# Side-chain swaps in an antibody Fv against a HicB-like antitoxin

The target is a HicB-like antitoxin domain-containing protein from Candidatus Falkowbacteria.

Target sequence: MENKTFQINLIAEKEGGYTVTVPQLPGCVSYGKTIEEAKRNIQEAVSLHLANVKEHNKRDFKSIINKTVFSTVIEIKESCA

Starting Fv, numbered sequentially along each chain: VH: EVQLVESGGGLVQPGGSLRLSCATSGYTYSLLAMHWMRQAPGKGLEWVAGINRVLGEISYADSVKGRFTISVDKSKNTLYLQMNSLRAEDTAVYYCARPPAKFLIFPLVPFDVWGQGTLVTVSS VL: DIQMTQSPSSLSASVGDRVTITCRASQDVSGYLNWYQQKPGKAPKLLIYYTSRLQSGVPSRFSGSGSGTDYTLTISSLQPEDFATYYCQQSNNYPLTFGAGTKVEIK

Modelled complex:
């Protein structure tokens, strides 16, 4: 089985815990009290979403799996921010 | 333990307004995605409105669109439903509810925690 | 809007009976189908989500199945605490919609 990697964003909540989102899959959002819990929860949500798409929309599934995604950062100078 | 408690129901005349509150206690991630359902006396369940603060999305049932407004005040840990131009057919017990932490966003939207409900009666 | 049609609207059964409740959607809901139990004067309780996944704390006598437009809730051996009204709910499309309910009564 070939593994597929998805970028996740973790947002620390002021009240504690982490909201976790997946930029490639906007419908997948989870929460966890710790980073580890948030990661487990979003992994389950992503797995369920992908299984559903694979069963019900194979074209979309292949589009998601075959997309190459790169992540980077940019620096904004103080005078422009 | 998370608890949801609705309040603000009561008797109101047609054309009137009410604001329902849903107070959350315990862990407050519930305010990220919250929904209102209603149930007319002796009838089935109806979804009314939902708010997703992660994606900034709000949705309404057609029967209430333009009359009801869903909102969240995070500083008070409270979900609101502002109901204007009330009609007799809006008479129901109103429930707030949340999706589980794993599935906060559409399309998998079951509701694992519900409040106790608050009764709204619209009658002359 | 996706209309959800539940059958039967009510049924009478004895403790120990196998009970089957069906839910038909007016269009494919892709397995995004949930089941709730509601007792008089109480809020609904989630039983099953995503067709067949059992919510934590729900007894294994409850099971769900189906695909496309046709879904089923089964109680393998009815217990006294299972007399209630059961609702299906789809979440494939907004607006979220519920079936009209199936009342399970003691015979």
């Amino acid at each position: 089985m070939e593994n597929k990697t998805f970028q996740i964003n973790l947002i620390a909540e002021k009240e504690g815990g982490y909201t976790v989102t997946v930029p490639q899959l906007p419908g997948c959002v989870s929460y966890g009290k710790t980073i580890e819990e948030a990661k487990r929860n979003i992994q389950e949500a992503v797995s369920l979403h992908l299984a559903n798409v694979k069963e019900h929309n194979k074209r979309d599934f292949k589009s998601i799996i075959n997309k190459t995604v790169f992540s980077t950062v940019i620096e904004i100078k103080e005078s422009c921010a | 333990e998370v608890q949801l408690v609705e309040s603000g129901g009561g008797l109101v005349q047609p054309g009137g307004s009410l604001r329902l509150s849903c107070a959350t206690s315990g862990y407050t991630y519930s305010l990220l995605a919250m929904h209102w359902m209603r149930q007319a006396p002796g009838k089935g369940l109806e979804w009314v409105a939902g708010i997703n603060r992660v994606l900034g999305e709000i949705s309404y049932a057609d029967s209430v669109k333009g009359r009801f407004t869903i909102s969240v005040d995070k500083s008070k840990n409270t979900l609101y439903l502002q109901m204007n131009s009330l009609r007799a057919e809006d008479t129901a017990v109103y429930y707030c509810a949340r999706p589980p932490a794993k599935f906060l966003i559409f399309p998998l939207v079951p509701f694992d925690v519900w409040g106790q409900g608050t009764l709204v009666t619209v009658s002359s | 809007d996706i209309q959800m049609t539940q059958s039967p609207s009510s049924l009478s059964a004895s403790v120990g009976d196998r009970v089957t409740i069906t839910c038909r959607a007016s269009q494919d809901v892709s397995g995004y189908l949930n089941w709730y139990q509601q007792k008089p004067g109480k809020a609904p309780k989630l039983l099953i989500y995503y067709t067949s996944r059992l919510q934590s704390g729900v007894p294994s006598r409850f099971s769900g199945s189906g695909s496309g437009t046709d879904y089923t809730l089964t109680i393998s051996s009815l217990q006294p605490e299972d007399f209630a009204t059961y609702y299906c709910q789809q979440s494939n499309n907004y607006p979220l919609t519920f079936g009209a309910g199936t009342k399970v009564e003691i015979k």

All structures and binding effects described here are computed, not measured.

## 1. Heavy-chain F103->Y + I105->V

Both swaps lie in CDR-H3 of the starting template, where F103 rests on target helix residues A45 and L48, and I105 on target G27 and V29. The pair is predicted to be neutral, and the template stays. Y103 keeps the helix contacts and hydrogen-bonds to target E44, while the shorter V105 loses target V29. A small gain may offset a small loss.

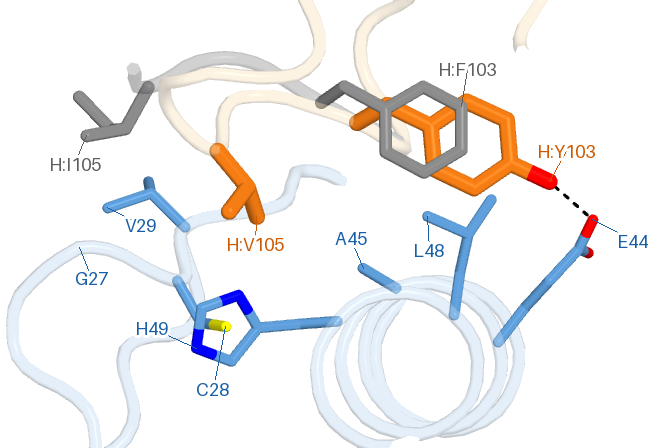
Heavy-chain F103->Y + I105->V near target G27, V29, E44, A45 and L48, with old side chains gray, new ones orange and target residues blue. Throughout, dashed lines are the polar contacts of just the one model drawn; the text follows the consensus of the predictions, so the two can differ.

## 2. Heavy-chain F103->L + F106->Q

F103 covers target A45 and L48, whereas F106, also in CDR-H3, only grazes target G27. Predicted binding is weaker, and the swaps are dropped. The complex cannot be modelled confidently, so new contacts are unknown. Leucine may cover the helix less well than an aromatic ring, but its effect cannot be separated from that of Q106.

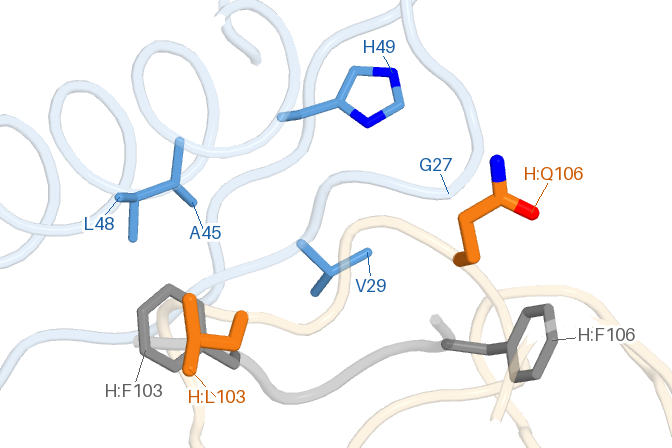
Heavy-chain F103->L + F106->Q beside target G27, A45 and L48.

## 3. Heavy-chain V54->Y + F106->D

V54 in CDR-H2 sits against target strand residue V29, and F106 lies at the edge of target G27. The modelled interface deteriorates, leaving the template unchanged. No reliable binding geometry emerges. Tyrosine could crowd the strand, or aspartate could be costly to desolvate beside the uncharged loop.

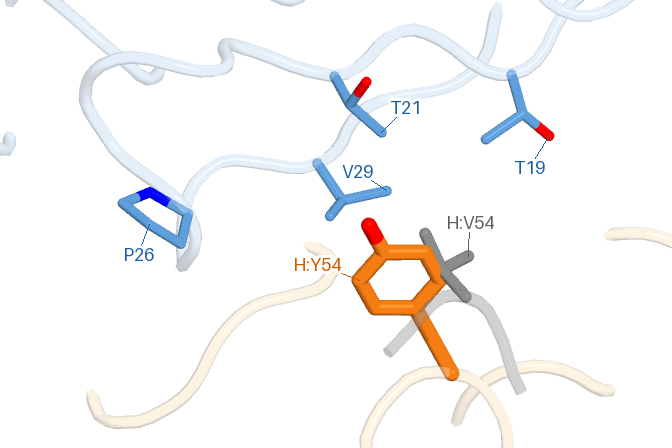
Heavy-chain V54->Y near target T19, T21 and V29.

## 4. Heavy-chain A101->M + light-chain Y50->F

A101 in CDR-H3 lies against target Y31 and shares a backbone hydrogen bond with it. Y50 in CDR-L2 contacts target L48 and hydrogen-bonds to target N52. Predicted binding is essentially unchanged, and neither swap is kept.

M101 preserves the backbone bond, which needs no particular side chain. F50 lacks the hydroxyl and only brushes the helix. The Fv shifts, and heavy-chain L104, heavy-chain L108 and light-chain S30 lose packing with target S30, L48 and H56, respectively. The contacts do not show why these losses are tolerated.

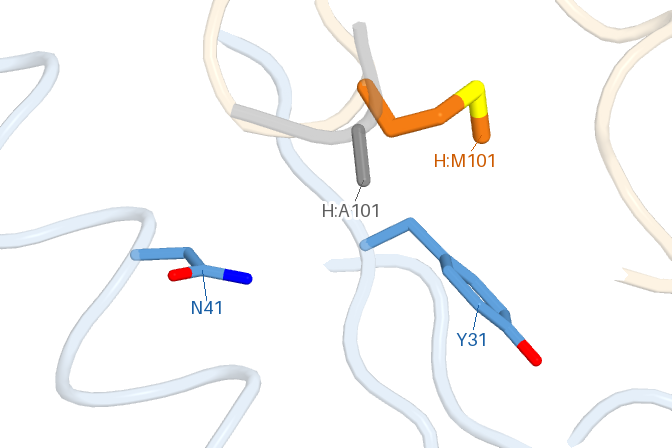
Heavy-chain A101->M beside target Y31 and N41.

## 5. Light-chain S30->L + Y50->W

S30 in CDR-L1 touches target H56 and forms a backbone hydrogen bond with target N52, while Y50 contacts target L48 and N52. The swaps are expected to enhance affinity, and this design becomes the template.

L30 keeps the backbone bond but leaves target H56. W50 gives up the tyrosine hydrogen bond and spreads across target L48, H49 and N52. Heavy-chain A101 loses its bond to target Y31, and heavy-chain L104 and I105 lose some strand packing. Broader helix coverage may outweigh these losses, although neither swap can be credited alone.

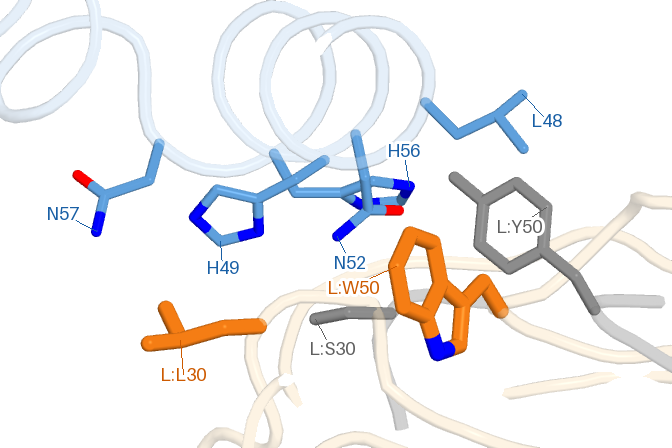
Light-chain S30->L + Y50->W along target L48, H49, N52 and H56.

## 6. Light-chain Y32->K + R53->G

Y32 in CDR-L1 lies against target N52 and hydrogen-bonds to it, and R53 in CDR-L2 leans on target L48. Predicted binding is much weaker, so the template is retained. The variant has no dependable bound arrangement. Replacing a ring with a flexible, charged chain while removing a nearby side chain probably undermines the light chain's hold on the helix.

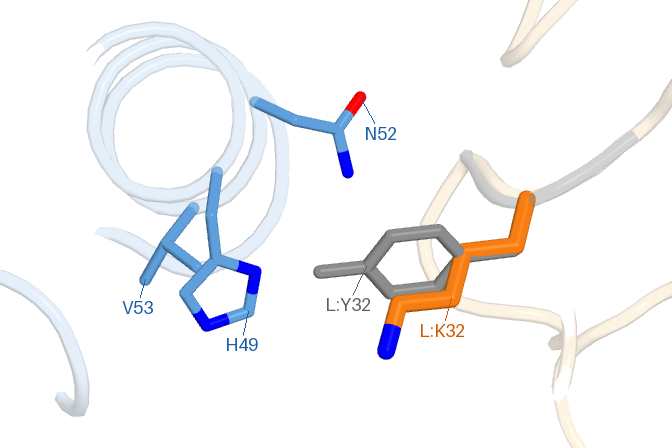
Light-chain Y32->K near target H49 and N52, with the variant superimposed on the template's pose.

## 7. Heavy-chain Y29->K + L104->F

Y29 in CDR-H1 contacts target Y31, and L104 in CDR-H3 meets target V29 through both packing and a backbone hydrogen bond. No change in affinity is expected, and the swaps are not adopted. K29 contacts target E15 instead, F104 reproduces the leucine's interactions, and heavy-chain F103 gains target E44. Position 104 appears to have room for a larger hydrophobic group.

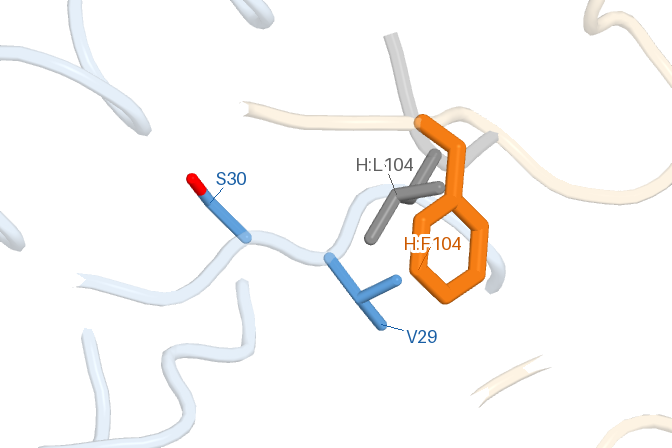
Heavy-chain L104->F beside target V29 and S30.

## 8. Heavy-chain T28->D + L108->F

T28 in CDR-H1 skims target Y31, and L108 in CDR-H3 has no persistent target contact in this template. The modelled interface neither improves nor deteriorates, so the template stands. D28 makes no lasting contact, while F108 reaches target H49. That added contact may be too peripheral to matter.

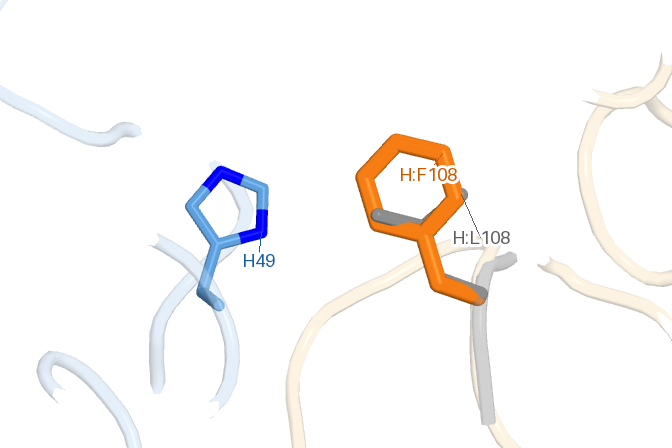
Heavy-chain L108->F near target H49.

## 9. Heavy-chain I105->H + F106->S

In the current template, I105 lies on target G27 and C28, and F106 shares a backbone hydrogen bond with target G27. The pair is predicted to be beneficial and is carried forward as the template.

H105 keeps the loop contacts and extends to target A45, while S106 maintains the backbone bond. Heavy-chain L55 gains target V29, and heavy-chain L104 regains target S30. Histidine may bridge the target's loop and helix, and a small, neutral neighbour may help CDR-H3 settle, but their contributions are not separated.

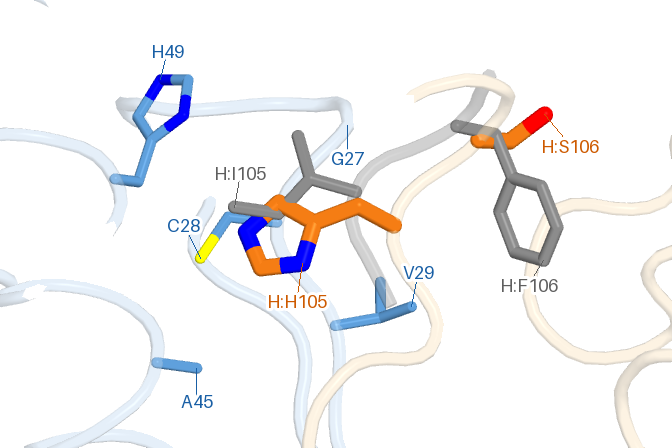
Heavy-chain I105->H + F106->S among target G27, C28, V29 and A45.

## 10. Light-chain Y32->G + R53->Y

Y32 now hydrogen-bonds to target H49 and N52 and packs against the latter, while R53 contacts target L48. These swaps are expected to reduce affinity and are discarded. Y53 still covers target L48, but G32 no longer engages the target, and light-chain W50 loses target N52. As in design 6, loss of the ring at 32 is a plausible cause, though position 53 changes both times.

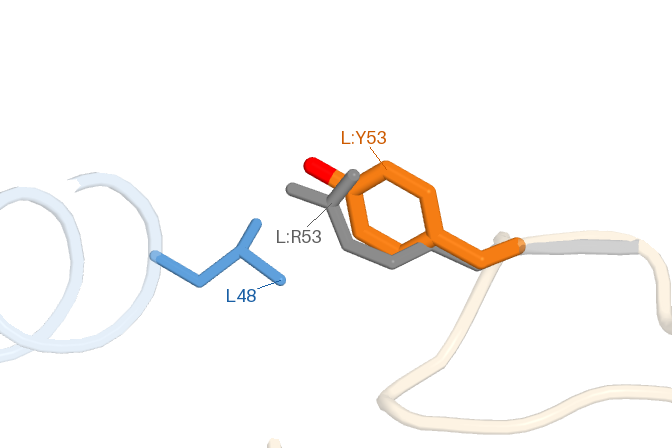
Light-chain R53->Y beside target L48, with the earlier binder superimposed on the new pose.

## 11. Light-chain V29->I + W50->Y

V29 in CDR-L1 makes no consistent target contact, whereas W50 spans target L48, H49 and N52. Predicted binding is about the same, and the template keeps both residues.

I29 stays off the target, and Y50 trades target H49 for a hydrogen bond to target N52. CDR-H3 gains packing on target V29, Y31 and L48, but loses target C28 and the bond to target G27. Either ring seems adequate here, which cautions against attributing the gain in design 5 to tryptophan alone.

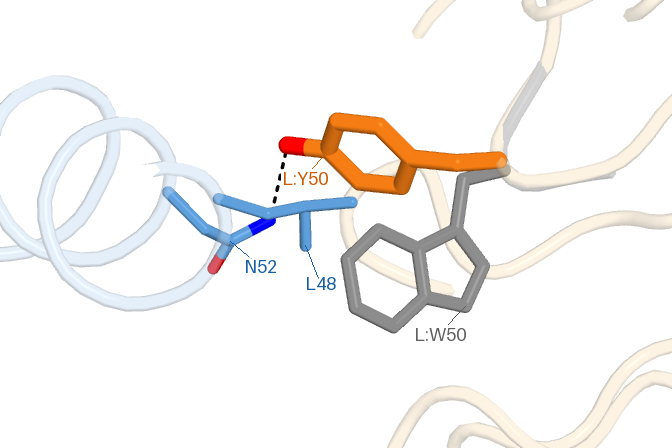
Light-chain W50->Y beside target L48 and N52, with the earlier binder superimposed on the new pose.

## 12. Heavy-chain L108->G + P110->F

Late in CDR-H3, L108 makes only glancing contact with target H49, and P110 has no stable target contact. The modelled interface improves markedly, making this design the template.

Neither new residue touches the target consistently. Instead, heavy-chain H105 gains a hydrogen bond to the backbone of target A45, light-chain Y49 reaches target L48, and light-chain T51 reaches target H56. Light-chain Y32 loses its bond to target N52. The effect is probably indirect: adding glycine and removing proline changes the shapes available to the loop, which may let both chains seat better.

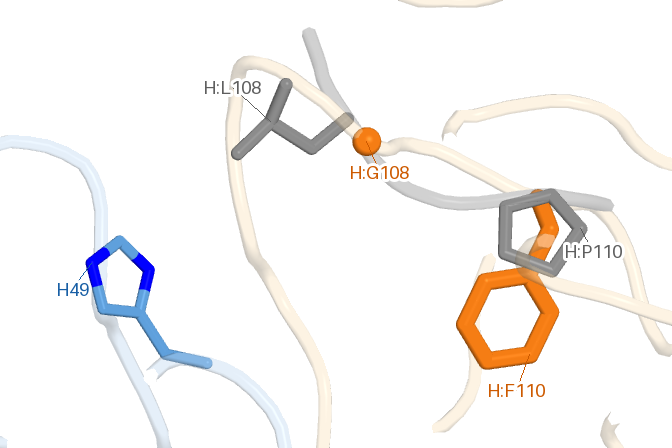
Heavy-chain L108->G + P110->F with target H49.

## 13. Heavy-chain E57->Q + light-chain N93->S

E57 in CDR-H2 and N93 in CDR-L3 both lack regular target contacts. The swaps are predicted to be neutral and are not retained. Q57 and S93 also stay clear, so conservative polar changes at these sites probably have little to act on.

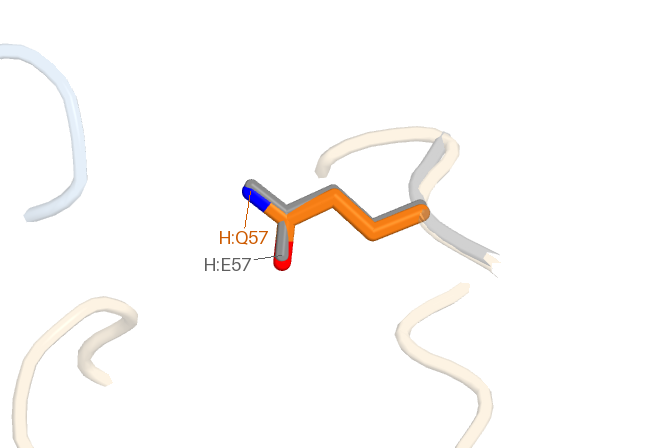
Heavy-chain E57->Q, with no target residue close enough to be drawn.

## 14. Light-chain L30->W + Y49->P

L30 forms a backbone hydrogen bond with target N52, and framework residue Y49 rests on target L48. A large reduction in affinity is expected, and the template is unchanged.

W30 keeps the bond and reaches target N57 and D60, and light-chain Y32 gains a bond to target H49. However, P49 leaves target L48, heavy-chain H105 loses its bond to target A45, and heavy-chain T28 loses target E15. Proline may distort the framework leading into CDR-L2, although the bulky W30 could also displace the Fv.

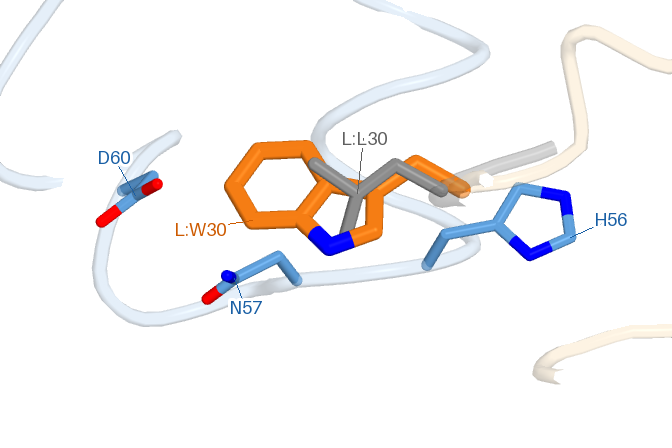
Light-chain L30->W near target H56, N57 and D60.

## 15. Heavy-chain L55->K + light-chain L30->M

L55 in CDR-H2 covers target G27 and V29, and L30 bonds through its backbone to target N52. Predicted binding is far weaker, and both swaps are set aside. K55 retains target V29 but loses G27, while M30 keeps its bond and adds target N57. These modest changes do not explain so large an effect. A charge on this nonpolar patch may be costly, or a longer side chain at 30 may fit poorly, as is also possible in design 14.

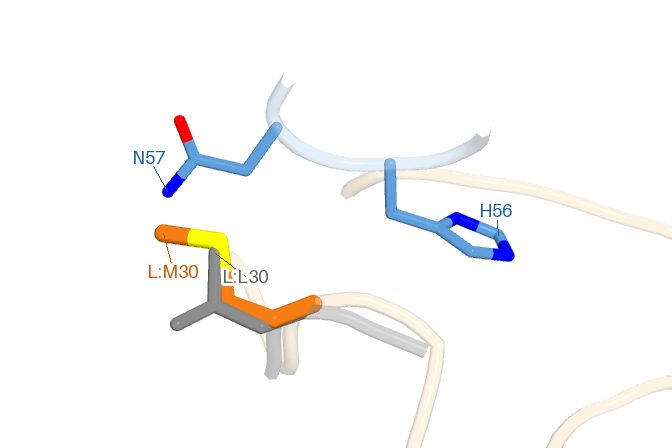
Light-chain L30->M near target H56 and N57.

## 16. Heavy-chain L104->I + S106->D

L104 packs against target V29 and S30, and L104 and S106 form backbone hydrogen bonds with target V29 and G27, respectively. The pair is predicted to be deleterious and is not carried forward.

Both backbone bonds survive, but I104 loses target S30. The bond from heavy-chain H105 to target A45 and the contact of light-chain Y49 with target L48 also disappear. Isoleucine's branching near the backbone may disturb the loop. Aspartate is also suspect because it appears in design 3, though it is never tested alone.

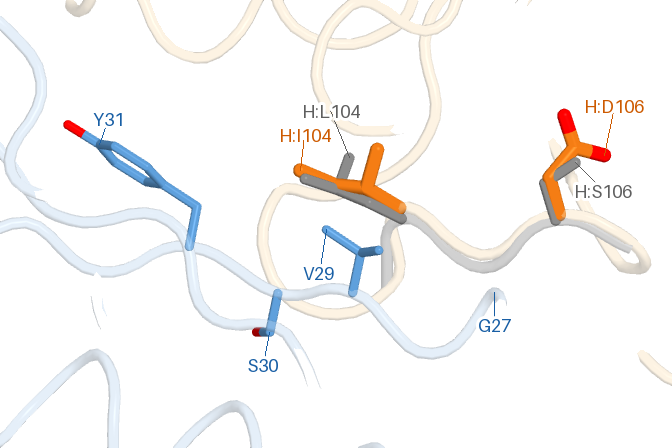
Heavy-chain L104->I + S106->D along target G27, V29 and S30.

## 17. Light-chain Y32->F + T51->A

Y32 now contacts target N52 without a hydrogen bond, and T51 in CDR-L2 touches target H56. Predicted binding holds steady, and the template remains. F32 keeps the packing, while A51 largely withdraws from target H56. In this template, the ring at 32 appears sufficient without its hydroxyl, and the contact at 51 seems dispensable.

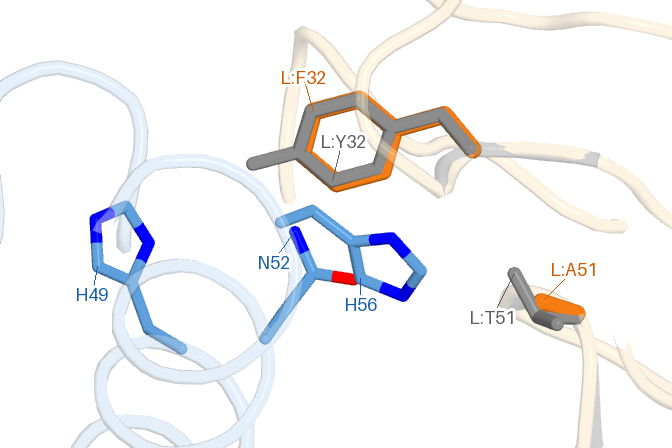
Light-chain Y32->F + T51->A near target H49, N52 and H56.

## Final design

The best design overall is design 12, which carries heavy-chain I105->H + F106->S + L108->G + P110->F and light-chain S30->L + Y50->W. Its interface is modelled with confidence, and its predicted binding is much stronger than that of the starting Fv.

Final sequence: VH: EVQLVESGGGLVQPGGSLRLSCATSGYTYSLLAMHWMRQAPGKGLEWVAGINRVLGEISYADSVKGRFTISVDKSKNTLYLQMNSLRAEDTAVYYCARPPAKFLHSPGVFFDVWGQGTLVTVSS VL: DIQMTQSPSSLSASVGDRVTITCRASQDVLGYLNWYQQKPGKAPKLLIYWTSRLQSGVPSRFSGSGSGTDYTLTISSLQPEDFATYYCQQSNNYPLTFGAGTKVEIK

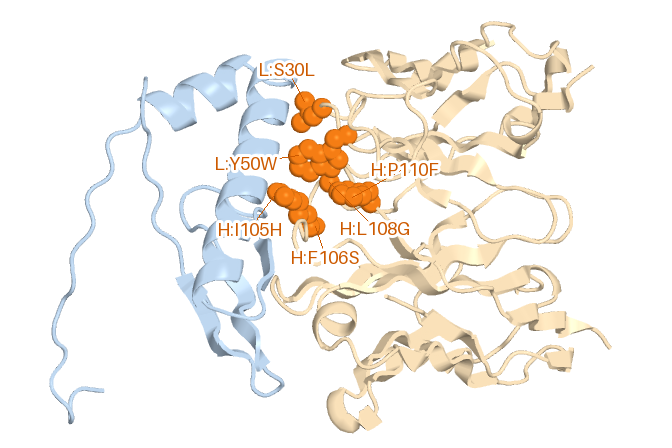
The final complex, with the target pale blue, the binder pale orange and side chains that differ from the start shown as orange spheres.

## What the predictions favor

The predictions favor a CDR-H3 whose backbone pairs with the target's strand and adjoining loop: heavy-chain 101 with target Y31, 104 with target V29, and 106 with target G27. On that heavy-chain segment, the favored side chains are an aromatic ring at 103 over target A45 and L48, leucine or phenylalanine at 104, histidine at 105 and a small, neutral serine at 106. Glycine at 108 with phenylalanine at 110 accompanies the largest predicted gain, apparently through loop shape.

Heavy-chain V54 and L55 provide compact hydrophobic cover for target V29. Heavy-chain K74 and K102 form salt bridges with target E15 and E44, although neither lysine is varied. On the light chain, the predictions favor aromatic rings at 32, 49 and 50 against target helix residues L48, H49 and N52, with leucine at 30.

They disfavor designs that remove the rings at heavy-chain 103 or light-chain 32, put proline at light-chain 49, lengthen light-chain 30 beyond leucine, enlarge heavy-chain 54, or place charge at heavy-chain 55 or 106. Because every swap is tested with a partner, these single-position preferences remain inferences.